Engineer: The target is a putative quinol monooxygenase from Shimia.

Target sequence: MPVFVVVAEVEAGDGHEETMAAELDVLAKASRAEAGCVQYSLCEEEGAIGTWLIYEVWQSEMHWRQHLETDVFRAFKFDVLPNIGRLSARKFRLVR

Starting nanobody, numbered sequentially along the chain: EVQLVESGGGLVQAGGSLRLSCVASGISPNLDDVAWYRQPPGNERDWVATIEGEDIFYADSVKGRFTVSRDNAKNTLYLQMNSLEPEDTATYYCWDQDNMIWGQGTLVTVSS

Folding the sequences together gives this model.
């Protein structure tokens, strides 16, 4: 069965770059330990302070959906982001 | 610049219902990732419900009682609040994630 791939983009609001980096580090460490997480790579954009890309690989869409329901993700998305930044995500299927 | 304006708050007895509205206006308003938050008196702002694309999320404390919806033709986010309890007393804010903008809030008071 093909893996489920997500590419997320995160941007910190002005002045929140260091706080966002710390929050993303917490999120990434917890996410890598979750059932079905194959890869969770947190990348900084070259030349763009306060912008990150997260390359995520999950065993299935269900595992990614379960990730969205974890306490750590919900705290990040619903309690943290409205104060310091934004997040968007695109979903992909591996084809080759 | 986008603005968000909440309305529909008021005083209601426990067990009652209210429908809140949040109207978005300005340059390029969209409601792709929008939410309701509330701030109880003397407390921090708490998440209530979010619409993100086709996904809808609710805080556990409101599941089954509150329903969020949006009307993109009217640039309006709604919160239908049923079976209200005194603990739902708060100032309710809408939030637009893409523009990182809060509304000014609308007060809901639930009396016993």
């Amino acid at each position: 069965m093909p893996v489920f791939v997500v590419v997320a983009e995160v941007e910190a609001g002005d002045g929140h770059e260091e706080t966002m980096a710390a929050e993303l580090d917490v999120l990434a460490k917890a996410s890598r330990a979750e059932a079905g997480c194959v890869q969770y790579s947190l990348c900084e954009e070259e030349g763009a302070i306060g912008t990150w890309l997260i390359y995520e690989v999950w065993q299935s869409e269900m595992h990614w959906r379960q990730h969205l329901e974890t306490d750590v993700f919900r705290a990040f998305k619903f309690d943290v982001l409205p104060n310091i930044g934004r997040l968007s995500a695109r979903k992909f299927r591996l084809v080759r | 610049e986008v603005q968000l304006v909440e309305s529909g708050g008021g005083l209601v007895q426990a067990g009652g219902s209210l429908r809140l509205s949040c109207v978005a206006s300005g340059i390029s308003p969209n409601l792709d990732d929008v939410a309701w938050y509330r701030q109880p008196p003397g407390n921090e702002r708490d998440w209530v419900a979010t619409i993100e694309g086709e996904d809808i999320f609710y805080a556990d404390s409101v599941k089954g009682r509150f329903t969020v919806s949006r009307d993109n033709a009217k640039n309006t986010l709604y919160l239908q609040m049923n079976s209200l309890e005194p603990e739902d007393t708060a100032t309710y804010y809408c939030w637009d994630q893409d523009n990182m903008i809060w509304g000014q809030g609308t007060l809901v008071t639930v009396s016993s």

All structures and effects on binding here are model predictions, with no assay behind them.

The first mutant changes the binder's CDR3: Trp95 to Phe and Met100 to Gln. Trp95 rests on target Pro82, and Met100 on target Gly85 and Arg86. What happens?

Analyst: The modelled interface deteriorates. Phe95 still meets Pro82, but Gln100 only grazes its neighbors, and binder Asp60 gains a salt bridge to target Arg74. The smaller ring may cover the proline less well, though either edit could be responsible.

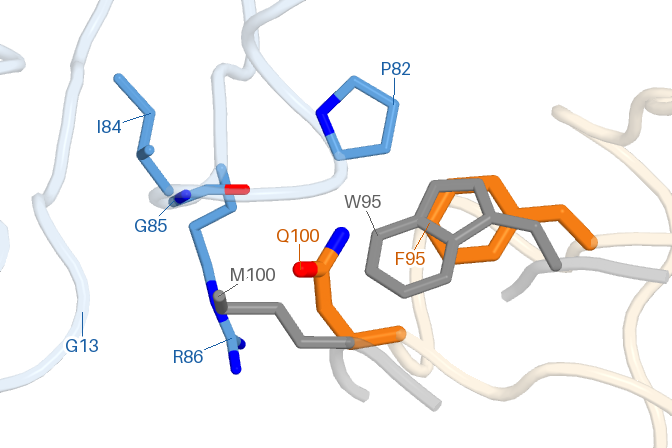
Trp95 to Phe and Met100 to Gln near target Pro82, Gly85 and Arg86, with old side chains gray, new ones orange and target residues blue. Dashes in these pictures mark polar contacts in a single prediction; only those that persist from model to model count as bonds in the text.

Engineer: In CDR2, Glu52 brushes target Lys77 and Phe57 lies against target Phe78. What about Glu52 to Leu with Phe57 to Leu?

Analyst: Predicted affinity is far lower. No reliable binding arrangement emerges, so I can only suspect the lost aromatic ring or the lost charge.

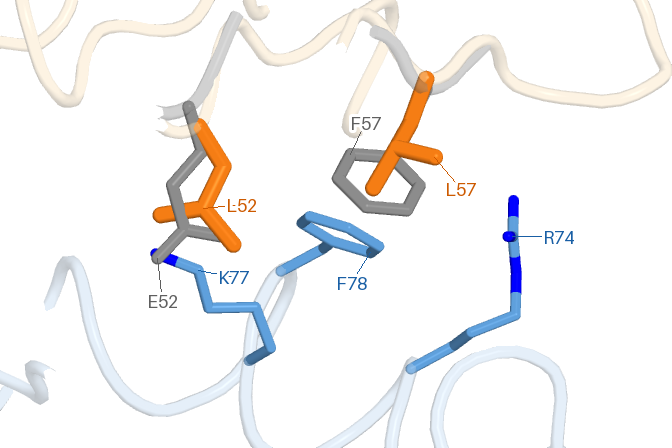
Glu52 to Leu and Phe57 to Leu, overlaid on the earlier pose, near target Lys77 and Phe78.

Engineer: And Phe57 to Leu with Met100 to Lys, replacing the residues against target Phe78 and Gly85/Arg86?

Analyst: That is far inferior by the score, and the binder's placement is again uncertain. Leu57 is common to both mutants, suggesting that this position needs a ring.

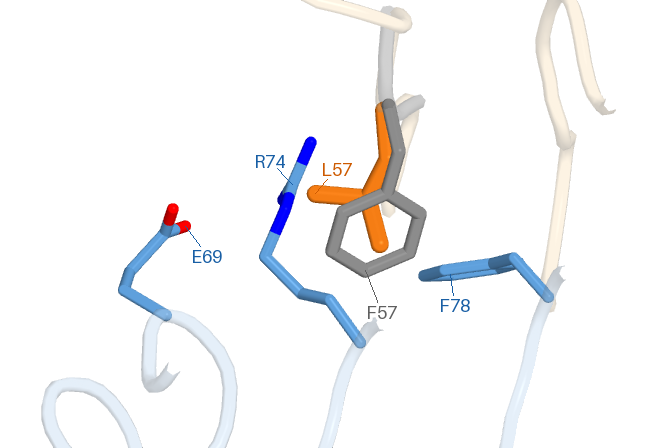
Phe57 to Leu near target Glu69, Arg74 and Phe78.

Engineer: Asp33 in CDR1 forms a salt bridge with target Lys77. How does Asp33 to Tyr fare with Met100 to Ala, which trims the side chain on Gly85 and Arg86?

Analyst: The prediction is essentially unchanged, so the starting design stays. Tyr33 hydrogen-bonds to Lys77, Ala100 has no lasting contact, and binder Gln97 switches its backbone partner from target Gly85 to Leu87. Met100 may be dispensable, unless gains mask its loss.

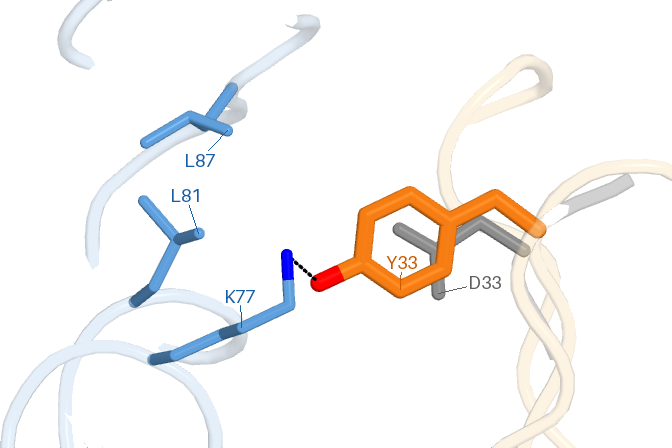
Asp33 to Tyr near target Lys77, Leu81 and Leu87.

Engineer: Next come Asp55 to Ile in CDR2 and Asp98 to Ser in CDR3. Asp55 pairs with target Arg65, while Asp98 hardly reaches target Arg86.

Analyst: The modelled interface improves, and this mutant becomes the current lead. Ile55 settles against target Trp64, Ser98 makes a backbone hydrogen bond to Arg86, and binder Gln97 gains target Leu81. Together, the nonpolar packing and new bond plausibly outweigh the surrendered salt bridge.

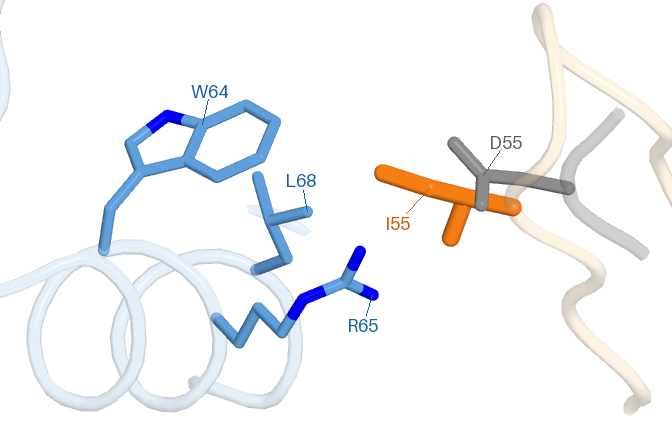
Asp55 to Ile near target Trp64, Arg65 and Leu68.

Engineer: On that background, what about Asp33 to Tyr and Trp95 to Met, at the contacts with target Lys77 and Pro82?

Analyst: The modelled interaction gets much weaker. Tyr33 hydrogen-bonds to Lys77 and leans on it, Met95 still touches Pro82, and binder Gln97 trades target Leu81 for Pro82. Since Tyr33 appeared tolerable earlier, I suspect the loss of tryptophan's broad face against the proline.

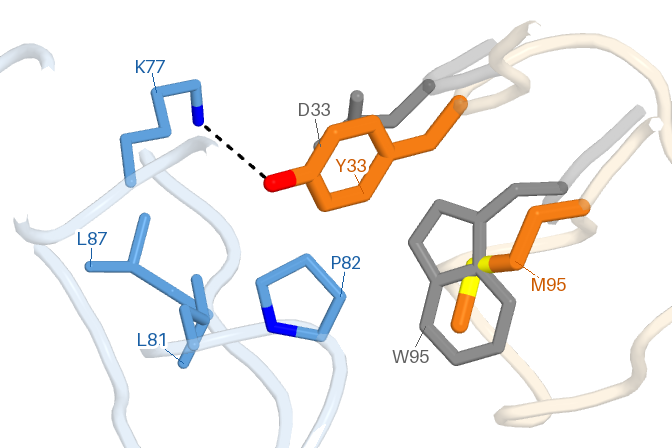
Asp33 to Tyr and Trp95 to Met near target Lys77 and Pro82.

Engineer: Phe57 now contacts target Leu68 and Phe78, and Ser98 has its backbone bond to target Arg86. What of Phe57 to Asn plus Ser98 to Ala?

Analyst: The pair is computed to be highly unfavorable, with no dependable pose. Alanine could still make a backbone bond, so the likelier cause is small, polar Asn57 facing a hydrophobic patch.

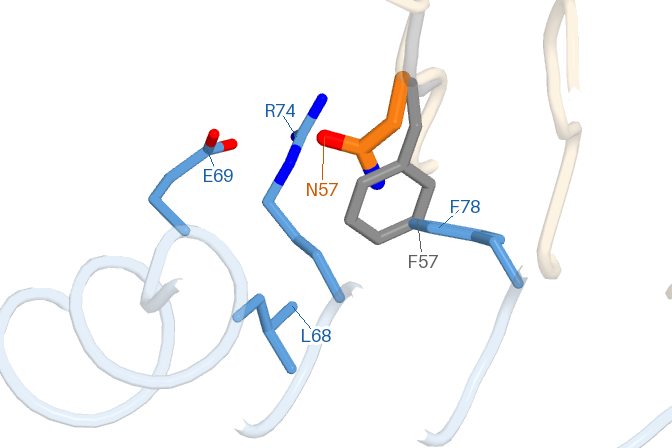
Phe57 to Asn, overlaid on the earlier pose, near target Leu68 and Phe78.

Engineer: Consider Glu54 to Asp and Phe57 to Trp, both in CDR2. Glu54 has no stable partner, and Phe57 sits on target Leu68 and Phe78.

Analyst: Predicted affinity is higher, and both edits join the current lead. Asp54 forms a salt bridge with target Arg65. Trp57 keeps the old contacts, adds target Lys77 and hydrogen-bonds to the Leu68 backbone. Indole offers more surface and a hydrogen-bond donor, though the restored bridge to Arg65 may matter too.

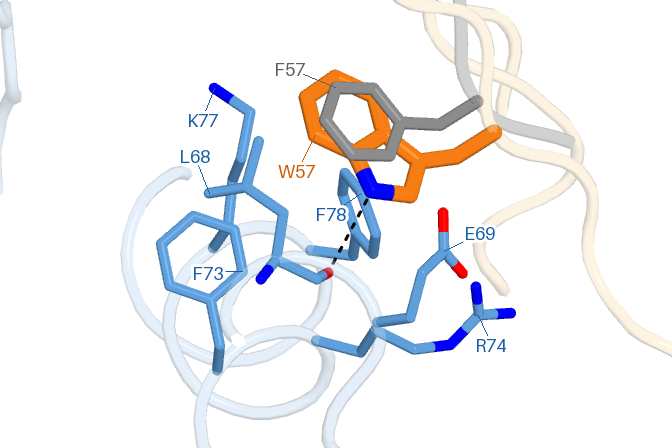
Phe57 to Trp near target Leu68, Lys77 and Phe78.

Engineer: How about Ile55 to Lys and Ala59 to Pro? Ile55 nestles against target Trp64 and Leu68, and Ala59, also in CDR2, skims target Arg74.

Analyst: The modelled interface deteriorates sharply. Lys55 retains Leu68 but loses Trp64, and Pro59 remains peripheral. A positive charge probably suits this nonpolar spot beside target Arg65 poorly, and proline may strain the backbone.

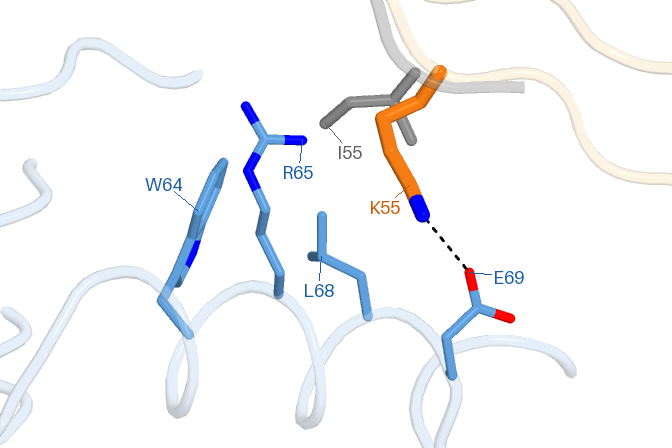
Ile55 to Lys near target Trp64, Arg65 and Leu68.

Engineer: And Ala59 to Gly with Ser98 to Lys, at the faint contact with target Arg74 and the backbone bond to target Arg86?

Analyst: It is about level by the score, so neither edit is kept. Both contacts persist, presumably because neither depends much on the side chain.

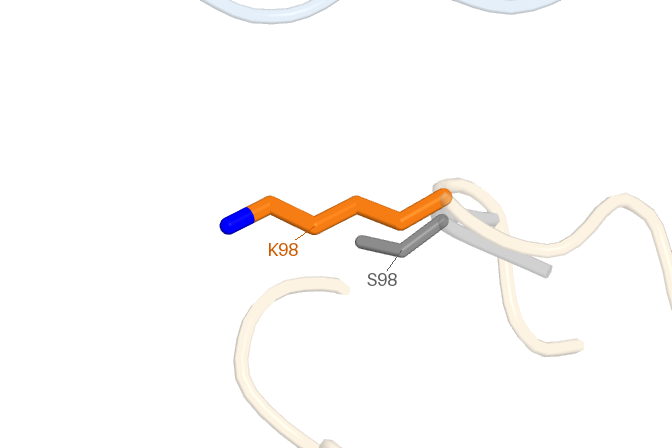
Ser98 to Lys, with no target residue close enough to be drawn.

Engineer: Thr50 in CDR2 abuts target Phe78, and Met100 still lies on target Gly85 and Arg86. What do Thr50 to His and Met100 to Asn do?

Analyst: Predicted affinity is much lower. His50 touches both Phe78 and target Lys77, binder Asp33 loses its bridge to that lysine, and Asn100 holds no consistent contact. Shortening residue 100 seemed harmless before, so crowding by histidine is the likelier explanation.

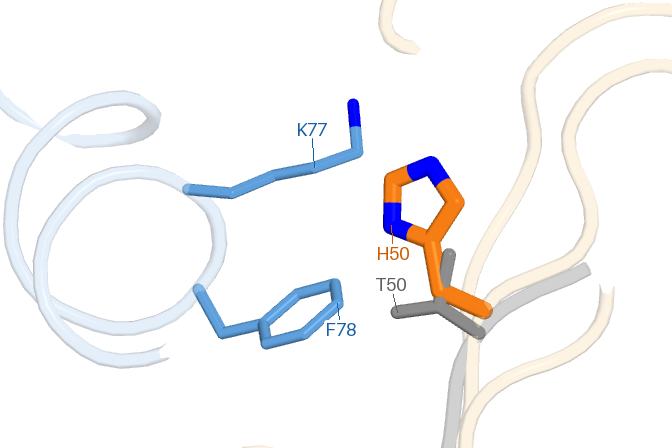
Thr50 to His near target Lys77 and Phe78.

Engineer: Then take Thr50 to Met and Ile55 to Asp, replacing residues against target Phe78 and Trp64/Leu68.

Analyst: The result is strongly unfavorable in the computation, and the binder shifts position. Met50 reaches target Lys77 as well as Phe78, while Asp55 pairs with target Arg65. Binder Asp33 and Asp54 lose their salt bridges, and Trp57 its bond to Leu68. Bulk at 50 again seems disruptive, and the adjacent aspartates may compete for one arginine.

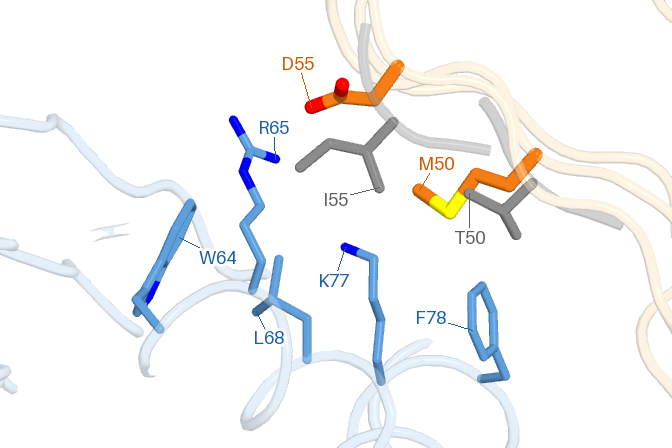
Thr50 to Met and Ile55 to Asp near target Trp64, Arg65, Lys77 and Phe78.

Engineer: Tyr58 in CDR2 bonds through its backbone to target Arg74. Gln97 contacts target Leu81 and hydrogen-bonds to the Gly85 backbone. What follows from Tyr58 to Arg and Gln97 to Gly?

Analyst: The modelled interaction gets weaker. Arg58 preserves the backbone bond, but Gly97 merely brushes target Arg86. Removing glutamine's packing and hydrogen bonding is the more evident cost.

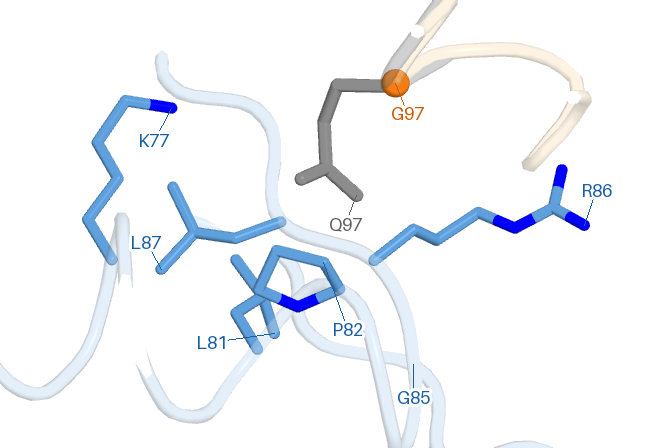
Gln97 to Gly near target Leu81, Gly85 and Arg86.

Engineer: What about Thr50 to Val, beside target Phe78, with Gln97 to His, beside target Leu81 and Gly85?

Analyst: It is markedly inferior by the score. Val50 keeps Phe78, and His97 meets Leu81 and Arg86 without the Gly85 bond. Binder Tyr58 loses its bond to target Arg74, and like charges approach: binder Asp46 near target Asp79, binder Lys63 near Arg74. Valine matches threonine in size, so the missing hydroxyl or glutamine amide may matter.

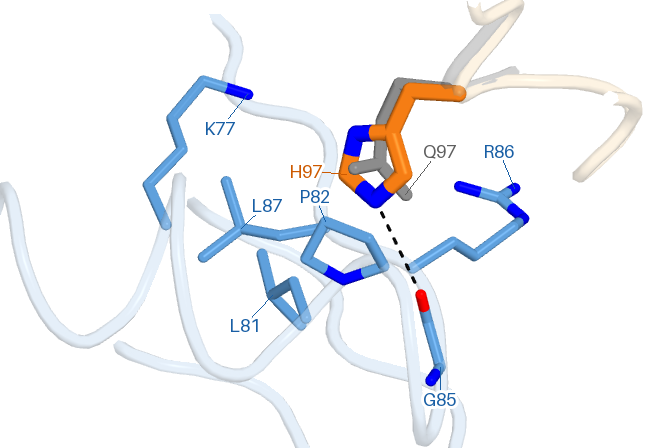
Gln97 to His near target Leu81, Gly85 and Arg86.

Engineer: Suppose we have Asp33 to Asn and Tyr58 to Phe, at the bridge to target Lys77 and the backbone bond to target Arg74.

Analyst: Predicted affinity is lower. Phe58 keeps its bond, but Asn33 only grazes Lys77 and target Leu87. Binder Gln97 gains contacts with target Arg86 and Leu87. The neutral amide probably holds the lysine less well than aspartate or the longer tyrosine.

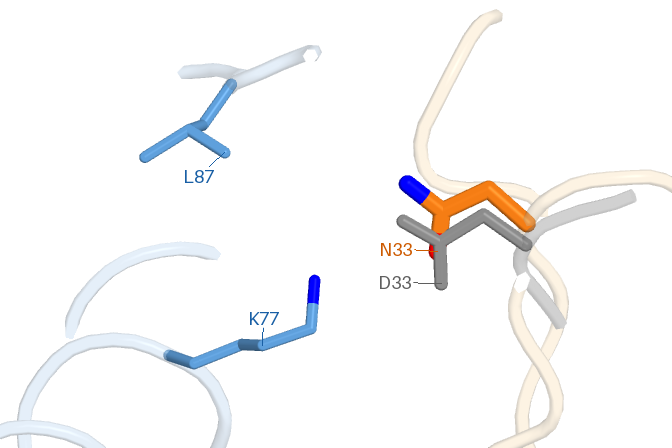
Asp33 to Asn near target Lys77 and Leu87.

Engineer: Gly53 in CDR2 has no regular partner, while Met100 rests on target Gly85 and Arg86. How do Gly53 to Asp and Met100 to Gly fare?

Analyst: The modelled interface improves, making this the current lead. Asp53 and binder Glu52 both form salt bridges with target Lys91, while Gly100 makes little contact. Binder Trp57 now bonds to target Glu69 instead of Leu68, and Trp47 and Tyr58 lose their hold on target Arg74. The new charge pairs look like the gain, although glycine may contribute.

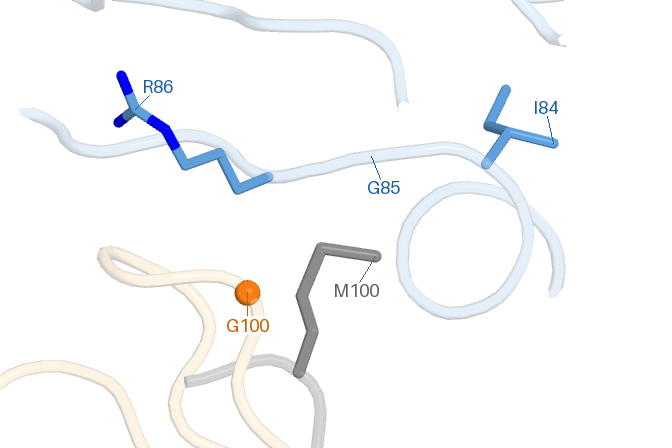
Met100 to Gly near target Ile84, Gly85 and Arg86.

Engineer: And Asp54 to Leu with Tyr58 to Ser? Asp54 bridges to target Arg65, and Tyr58 now scarcely meets target Arg74.

Analyst: The modelled interaction gets far weaker. Leu54 finds no lasting partner, and Ser58 stays marginal. Binder Ile55 loses target Trp64, and Trp57 loses target Lys77, suggesting that the salt bridge helps seat the loop.

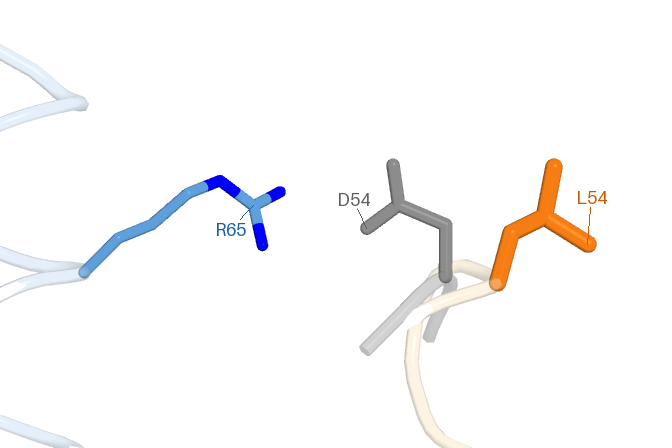
Asp54 to Leu near target Arg65.

Engineer: Which design comes out best overall?

Analyst: The one carrying Gly53 to Asp, Glu54 to Asp, Asp55 to Ile, Phe57 to Trp, Asp98 to Ser and Met100 to Gly. It is far superior to the start by the score, with a confidently predicted interface.

Final sequence: EVQLVESGGGLVQAGGSLRLSCVASGISPNLDDVAWYRQPPGNERDWVATIEDDIIWYADSVKGRFTVSRDNAKNTLYLQMNSLEPEDTATYYCWDQSNGIWGQGTLVTVSS

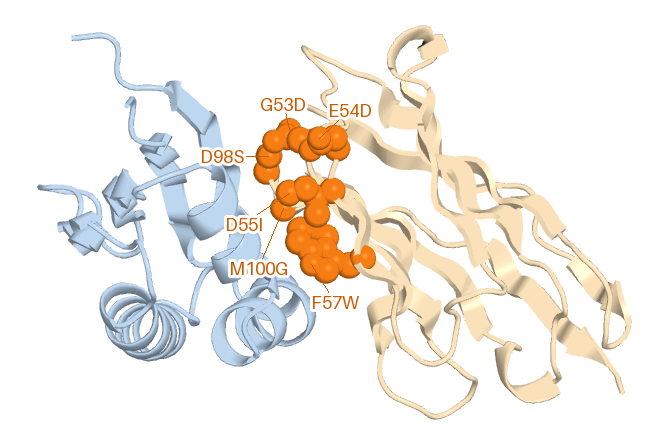
The final complex, with the target pale blue, the binder pale orange and side chains that differ from the start as orange spheres.

Engineer: What does this target want from a binder?

Analyst: The predictions favor aromatic cover for its helical surface: Trp57 over target Leu68, Lys77 and Phe78, framework Tyr37 and Trp47 on Phe78, and Trp95 and framework Trp102 on Pro82. Nonpolar Ile55 suits target Trp64, and compact Thr50 fits beside Phe78.

Around that core, they favor acids facing the target's positive residues: Asp33 and Glu52 at Lys77, Glu52 and Asp53 at Lys91, and Asp54 at Arg65. In CDR3, Gln97 hydrogen-bonds to target Lys77 and the Leu87 backbone, residue 98 binds Arg86 through its backbone, and residue 100 can be tiny.

Because the edits come in pairs, individual effects remain inferences. Still, the predictions argue against losing the ring at 57, shrinking Trp95, enlarging Thr50, putting charge at 55, replacing Gln97, or swapping Asp33 or Asp54 for a neutral residue that cannot hold its partner.